# Antibody variants against a Bacillus DUF3954 protein

This site on the Bacillus DUF3954 domain-containing protein posed a problem of mixed chemistry. Aromatic and aliphatic side chains lay among charged residues and exposed loop backbone, so an antibody Fv had to cover nonpolar surface while finding partners for the polar groups it shielded from water.

Target sequence: MEVKERKTLVVGDKLMALHDEKLFDHVTKDKVYPVMKVTGTGFYIVNDNGVECFPIGVRFKIITE

Starting Fv: VH: EVQLVQSGAEVKKPGESLKISCKGSGYTFTWYIIGWVRQMPGKGLEWMGDIDLYDSDTTYSEKFKVQVTISADKSISTAYLQWSSLKASDTAMYYCARGASTSPYENPVLYDYWGQGTLVTVSS VL: DIVMTQTPLSLSVTPGQPASISCRSSQSLLEGEGESLLHWYLQKPGQSPQLLIYKVSNRFSGVPDRFSGSGSGTDFTLKISRVEAEDVGVYYCSQHYTDPPTFGQGTKVEIK

The predicted pose of the binder on its target:
């Protein structure tokens, strides 16, 4: 994927974490996280600790099917 | 573990070129952003710009965009800040910092780990 | 650009006493209705900046619990419940809610 595409996210869209994040908002590489809430330029997920958060420190890939 | 190691201090004259480096280790370099921050003697922090190592996209502060070039060599996990013609007013400490993006978009970014700084002194 | 304004710019504290630093942004840093994208850094004498608190109130790894952050939107506070000698340095608030990222002017904390 070499093109920067900006999809408008909606609740229920699926995001896959490209790497682990254990310092901030706790996500696991290759795990899929549904979008729980969409805000202005961002989105919220439920992290590995069960906390709804605006994730930082990790890249996501949008899963399209 | 995560480390950003910058090139050593530089003493230069006005008009000379300079390229300083920031080498990342202990993490997958191409998943992150490297930002550059200037601190003039006795002053606060100023963001200069950053490079997203995932797609090589660069973003510059309006103040610095015609004065510096930000680049990277992914094969050696190194980012660079360079001037083609230094001025005495470029005398400062320059930090690199690792940025975390909230994919799938590059904004917002949080700088979690910082390099030790490179002191650049430009005097005639 | 979002202007970040810190008060005070300098603070002299008796060891063991509390300290409080204010940061105000010229625009809201609130992402929707949830979290504000405001961070705090400490630059100890002779050192590079280090991340202290992220997203208002979350302590970064290794940061003692005497540091706490609060606030929302445009008004934020960093508190040190009992200042220790190792807490000396310059504290910066920072945002990267929008480009460009900006820093407050810094608050220098000293022991008197």
């Amino acid at each position: 994927m070499e093109v920067k595409e900006r999809k408008t996210l909606v609740v229920g869209d699926k995001l896959m974490a490209l790497h682990d994040e254990k310092l901030f908002d706790h996500v696991t590489k290759d795990k899929v996280y549904p979008v729980m809430k969409v805000t202005g330029t961002g989105f919220y997920i439920v992290n590995d600790n069960g906390v709804e958060c605006f994730p930082i420190g990790v890249r996501f890939k949008i899963i399209t099917e | 573990e995560v480390q950003l190691v910058q090139s050593g201090a530089e003493v230069k004259k006005p008009g000379e070129s300079l390229k300083i480096s920031c080498k990342g280790s202990g993490y997958t370099f191409t998943w992150y952003i490297i930002g550059w921050v200037r601190q003039m003697p006795g002053k606060g922090l100023e963001w200069m710009g950053d490079i997203d190592l995932y797609d090589s996209d660069t973003t510059y502060s309006e103040k610095f965009k015609v004065q510096v070039t930000i680049s990277a060599d992914k094969s050696i996990s190194t980012a660079y800040l360079q001037w083609s013609s230094l001025k005495a007013s470029d005398t400062a400490m320059y930090y690199c910092a690792r940025g975390a993006s909230t994919s799938p978009y590059e904004n917002p970014v949080l700088y979690d780990y910082w390099g030790q700084g490179t002191l650049v002194t430009v005097s005639s | 650009d979002i202007v970040m304004t810190q008060t005070p710019l300098s603070l002299s504290v008796t060891p063991g006493q509390p300290a409080s630093i204010s940061c105000r942004s010229s625009q809201s840093l609130l992402e929707g209705e949830g979290e504000s994208l405001l961070h705090w850094y400490l630059q100890k004498p002779g050192q590079s900046p280090q991340l202290l608190i992220y997203k208002v109130s979350n302590r970064f790894s290794g940061v003692p619990d005497r540091f706490s952050g609060s606030g929302s939107g445009t008004d934020f506070t960093l508190k040190i419940s009992r200042v220790e000698a190792e807490d000396v340095g310059v504290y910066y608030c920072s945002q990267h809610y929008t480009d460009p990222p900006t820093f407050g002017q810094g608050t220098k904390v000293e022991i008197k």

All complexes were modelled, and all binding outcomes were predicted from them rather than measured. Antibody residues are labelled heavy or light, and unlabelled residues belong to the target. Numbering is sequential along each chain. Each trial modified the incumbent, the best design up to that point.

## 1. Heavy Y105W

Predicted affinity following heavy Y105W increased relative to the starting design. The tyrosine, in CDR-H3, had rested against R6 and hydrogen-bonded to the K7 backbone. Tryptophan gave up that bond but kept R6 and reached T41, G42 and F54, suggesting that added nonpolar packing outweighed the loss. The mutation was carried forward.

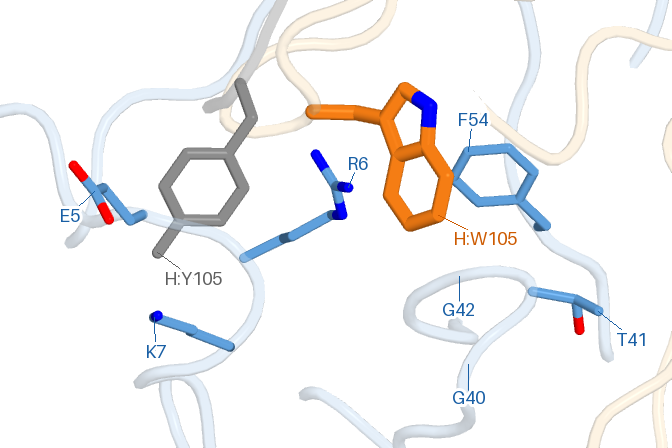
Heavy Y105W, with the old side chain in gray, the new in orange, and target residues including R6, T41 and F54 in blue. Here and below, any dashes link polar atoms that lie close in one sampled model; the discussion ignores those that don't recur across predictions.

## 2. Heavy E106Q

The heavy E106Q variant was predicted to bind less tightly than the incumbent and was set aside. This CDR-H3 glutamate had only grazed R6, whereas glutamine lay against G42, F43 and F54 and hydrogen-bonded to the backbone of F43 and P55. However, heavy S101 lost its backbone bonds to G57 and V58, which may have cost more than glutamine supplied.

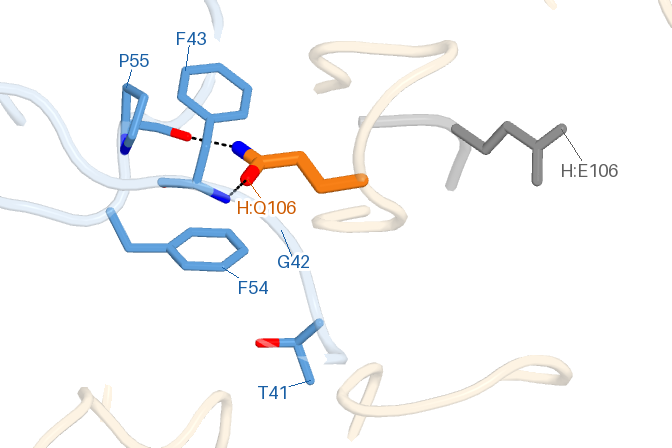
Heavy E106Q near F43, F54 and P55, with the old binder laid onto the new pose.

## 3. Heavy W31H

The computed affinity conferred by heavy W31H trailed far behind the incumbent's. The CDR-H1 tryptophan had covered L18, H19 and R59, with its backbone hydrogen-bonded to R59. The smaller, more polar histidine probably could not replace that surface, although the variant gave no reliable structure to inspect. Tryptophan was retained.

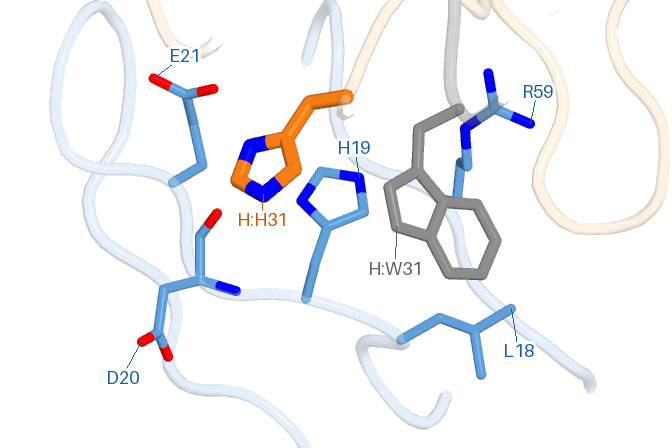
Heavy W31H near L18, H19 and R59.

## 4. Light Y54V

After light Y54V, the binder showed a predicted gain in affinity and became the incumbent. This framework tyrosine had contacted F24 and I56, while valine kept only F24. The pose shifted: heavy Y32 gained a hydrogen bond to H19 and heavy A100 met G57, as heavy S101 and heavy T102 lost bonds to the target backbone. The smaller side chain may have let the Fv settle more favorably.

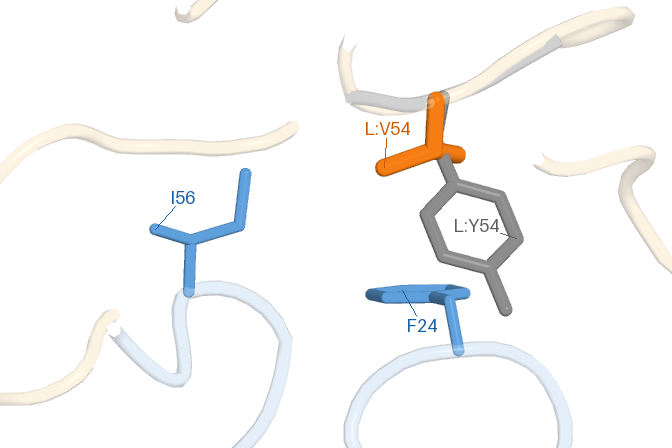
Light Y54V near F24 and I56, with the old binder laid onto the new pose.

## 5. Light D99F

The light D99F variant bound far less strongly than the incumbent in the prediction and was dropped. Neither residue at this CDR-L3 position made a lasting target contact. Elsewhere, heavy Y32 lost its bond to H19 and light E31 its packing against T41, hinting at an indirect effect, but the contacts did not explain so large a decline.

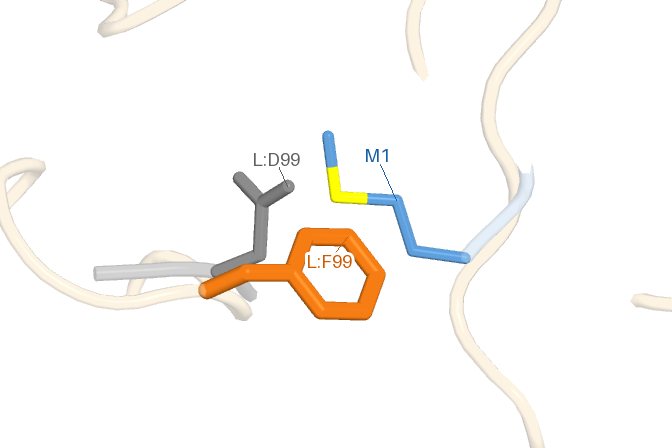
Light D99F, shown with target M1.

## 6. Light Y97T

Modelled affinity following light Y97T decreased sharply against the incumbent. Both side chains touched T41 from CDR-L3, but heavy Y32 lost H19 and heavy S101 lost a backbone bond to R59. New contacts, including a salt bridge from light E33 to K37, apparently did not compensate. The tyrosine, whose bulk may have helped orient the Fv, was kept.

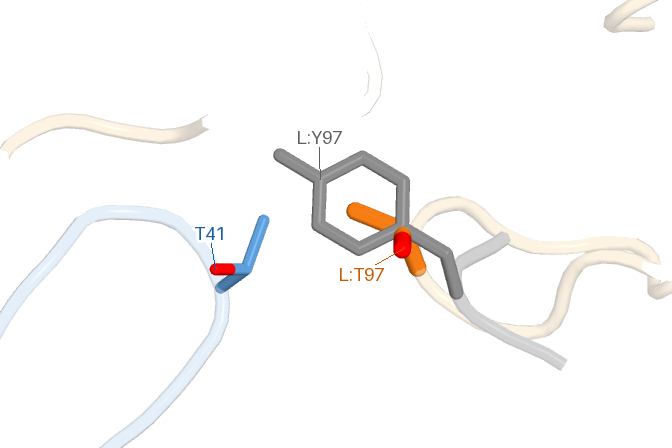
Light Y97T beside T41.

## 7. Heavy L110M and light H39Q

The variant combining heavy L110M and light H39Q was predicted to bind less tightly than the incumbent. Methionine preserved leucine's contact with F24 and added I56, while glutamine, like histidine, only brushed I56. These contacts did not explain the loss, and neither mutation was isolated or kept.

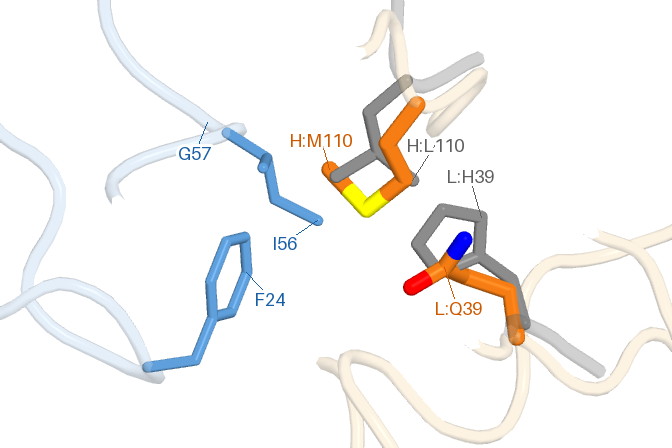
Heavy L110M and light H39Q near F24, I56 and G57.

## 8. Light E31P

The expected affinity conferred by light E31P fell far below the incumbent's. This CDR-L1 glutamate had hydrogen-bonded to T39, T41, Y44 and the G42 backbone, and its own backbone had bonded to Y44. Proline kept only packing against F54. With neither a carboxylate nor a backbone NH, it was presumably unable to serve this hydroxyl-rich patch, and glutamate stayed.

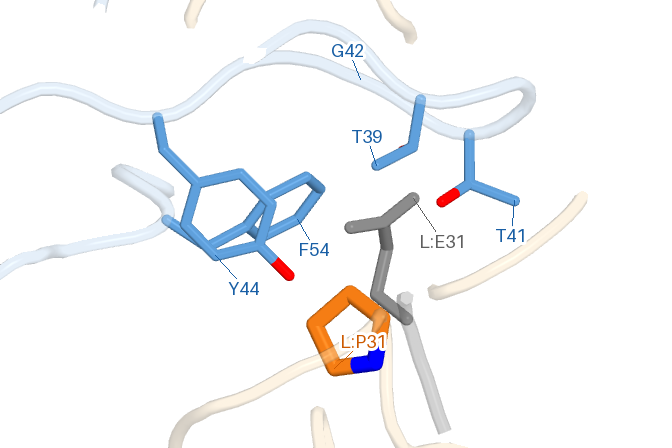
Light E31P near T39, T41, Y44 and F54.

## 9. Heavy Y54K

After heavy Y54K, predicted affinity was roughly at parity with the incumbent, which remained in place. The CDR-H2 tyrosine had leaned on R59, and lysine put a like charge near that arginine. The ring may have contributed little, and a flexible, solvated lysine may have softened the repulsion.

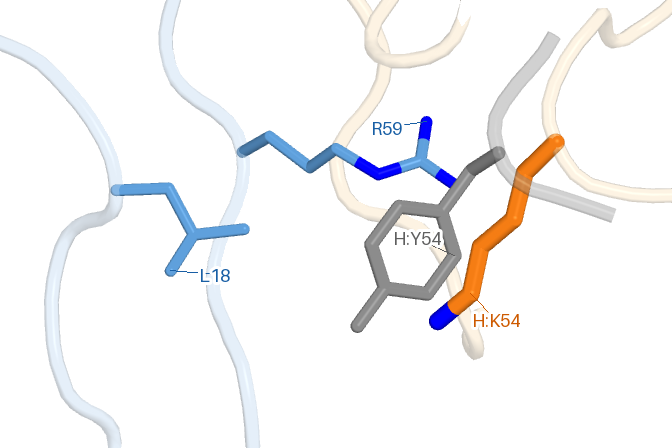
Heavy Y54K near L18 and R59.

## 10. Heavy W105F

The heavy W105F variant was computed to bind about as strongly as the incumbent and did not replace it. In the current pose, tryptophan contacted R6, K7, L9 and I62 and hydrogen-bonded to the K7 backbone. Phenylalanine retained only L9 and I62, suggesting that these aliphatic partners mattered most.

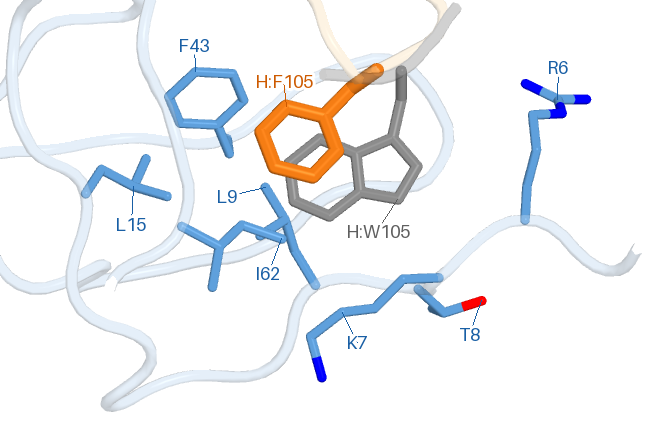
Heavy W105F near R6, K7, L9 and I62.

## 11. Heavy E106W and light G32Y

Predicted affinity following heavy E106W and light G32Y was approximately maintained, leaving the incumbent unchanged. The glutamate, by now in a salt bridge with R6, gave way to tryptophan packing against T41 and G42. The new tyrosine only skimmed K37 and Y44, as glycine had T39 and Y44. Packing may have offset the lost charge pair, though the mutations were not separated.

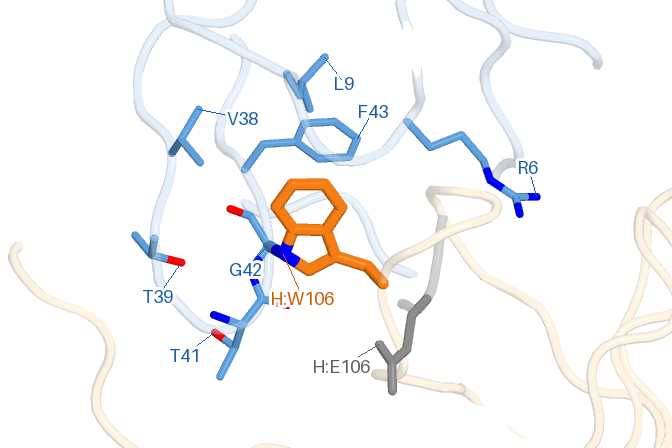
Heavy E106W near R6, T41 and G42.

## 12. Heavy S103H and light F60I

With heavy S103H and light F60I, the modelled complex was less tight than the incumbent's, and both were discarded. Serine had hydrogen-bonded to R59 and to the backbone of target F60, whereas histidine made only a bond from its backbone to R59. In CDR-L2, isoleucine scarcely reached L23 and F24, which phenylalanine had covered. Either loss could have been responsible.

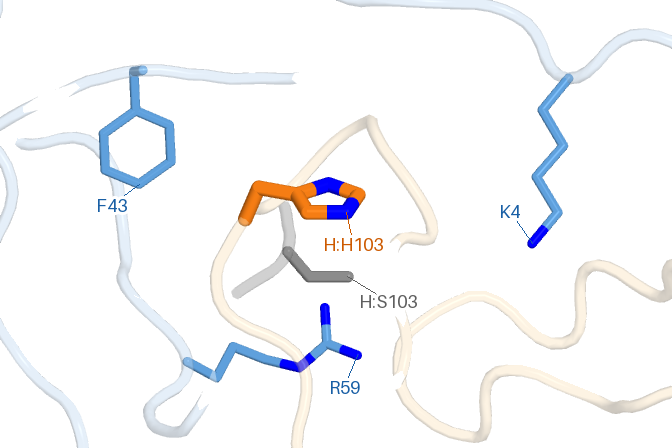
Heavy S103H near K4, F43 and R59.

## 13. Heavy Y54D and heavy E106Q

The predicted affinity conferred by heavy Y54D with heavy E106Q exceeded the incumbent's, and both were carried forward. Aspartate replaced ring packing against R59 with a salt bridge. Glutamine exchanged the R6 salt bridge for hydrogen bonds to the F43 and P55 backbone and packing against F43 and F54, while heavy N107 gained a backbone bond with T41.

A carboxylate complements arginine, and an amide can donate hydrogen bonds that a charged glutamate cannot. Yet heavy E106Q alone had fared worse in trial 2, before the pose shifted. Its value may have depended on context, and neither mutation could be credited separately.

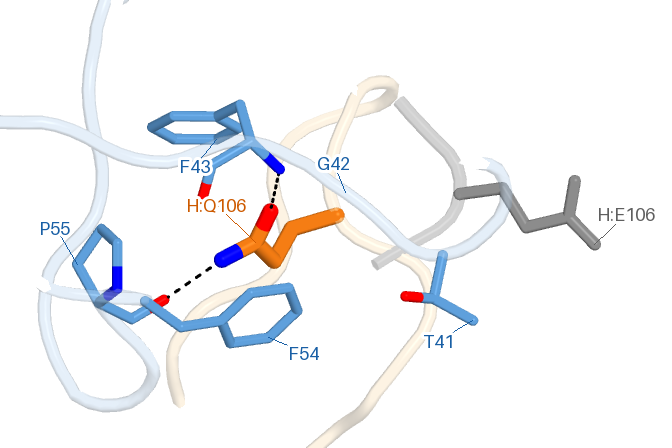
Heavy E106Q near T41, F43, F54 and P55, with the old binder laid onto the new pose.

## 14. Heavy Q106S and light E31Y

After heavy Q106S and light E31Y, the binder showed a large predicted loss in affinity, so the incumbent stood. Serine seemed too short to reproduce glutamine's bonds to F43 and P55. Tyrosine preserved contact with Y44 and F54 but lost glutamate's bonds to T39 and T41. This echoed trial 8, although both mutations could have contributed.

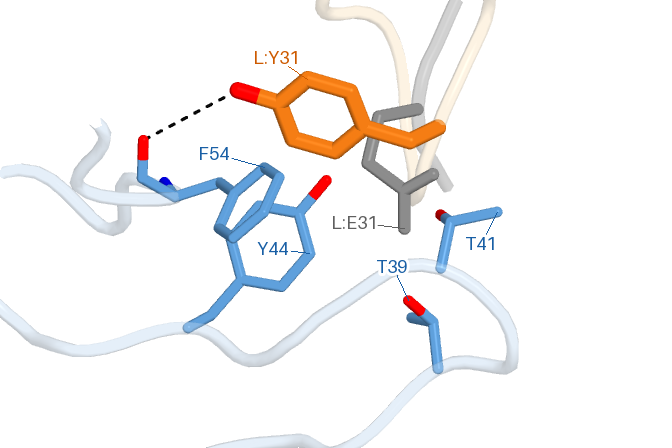
Light E31Y near T39, T41, Y44 and F54.

## 15. Heavy W105V

The heavy W105V variant was expected to bind less strongly than the incumbent and was not kept. Tryptophan now spanned T8, L9, F43, F60, K61 and I62. Valine reached only L9 and F43, and neighboring heavy Q106 lost its hold on F43 and F54. A small branched side chain probably underfilled this largely hydrophobic patch.

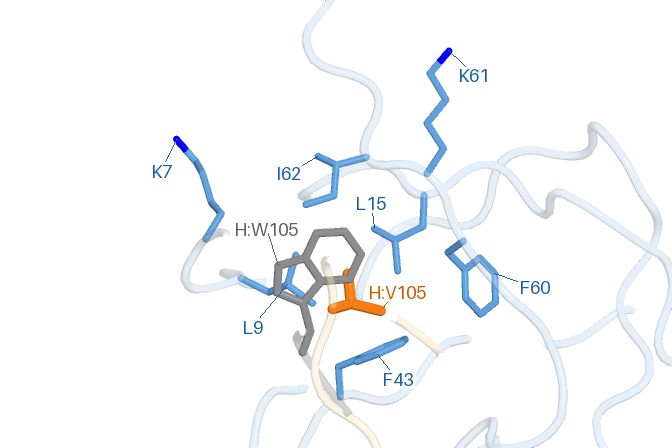
Heavy W105V near target L9, F43, F60 and I62.

## 16. Heavy W105F

Computed affinity following heavy W105F was about level with that of the newer incumbent. Phenylalanine lost T8 and K61, kept L9, F43, F60 and I62, and added K7 and L15. The smaller ring apparently covered enough of the same nonpolar surface, but without a gain, tryptophan stayed.

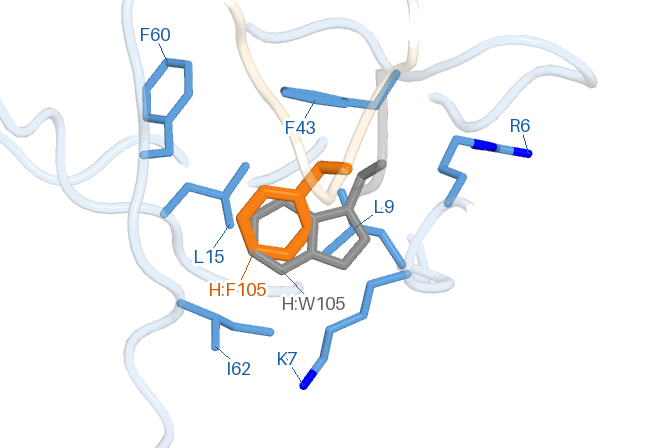
Heavy W105F near target L9, L15, F43, F60 and I62.

## The resulting design and the site's preferences

The best design was that of trial 13, carrying heavy Y54D, heavy Y105W, heavy E106Q and light Y54V. It was predicted to bind far better than the start, with moderate confidence in the modelled interface.

Final Fv: VH: EVQLVQSGAEVKKPGESLKISCKGSGYTFTWYIIGWVRQMPGKGLEWMGDIDLDDSDTTYSEKFKVQVTISADKSISTAYLQWSSLKASDTAMYYCARGASTSPWQNPVLYDYWGQGTLVTVSS VL: DIVMTQTPLSLSVTPGQPASISCRSSQSLLEGEGESLLHWYLQKPGQSPQLLIVKVSNRFSGVPDRFSGSGSGTDFTLKISRVEAEDVGVYYCSQHYTDPPTFGQGTKVEIK

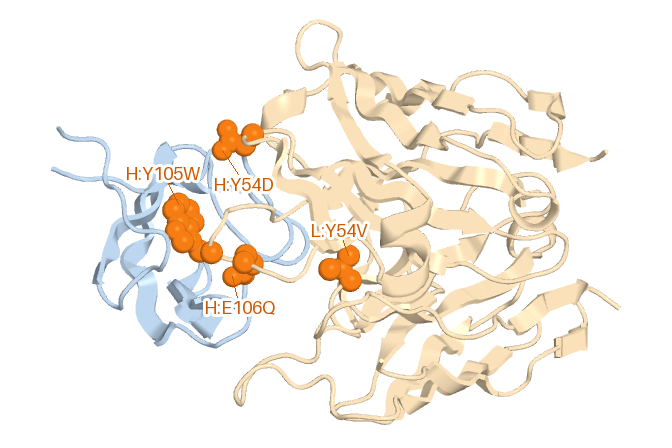
The final complex, with the target in pale blue, the binder in pale orange, and side chains differing from the start as orange spheres.

The predictions favored tryptophan or phenylalanine at heavy 105 against L9, F43 and I62, tryptophan at heavy 31 over L18 and H19, and glutamate at light 31 among T39, T41 and Y44. Aspartate at heavy 54, joining heavy D52 at R59, was favored together with glutamine at heavy 106 against the target backbone. Around F24, they preferred a compact valine at light 54, with heavy L110 and light F60 left in place.

They argued against replacing the rings at heavy 31, heavy 105 and light 97 with much smaller side chains, and against removing the hydrogen bonds of light E31. They also favored keeping light D99 over a bulky aromatic, even though it made no steady contact with the target.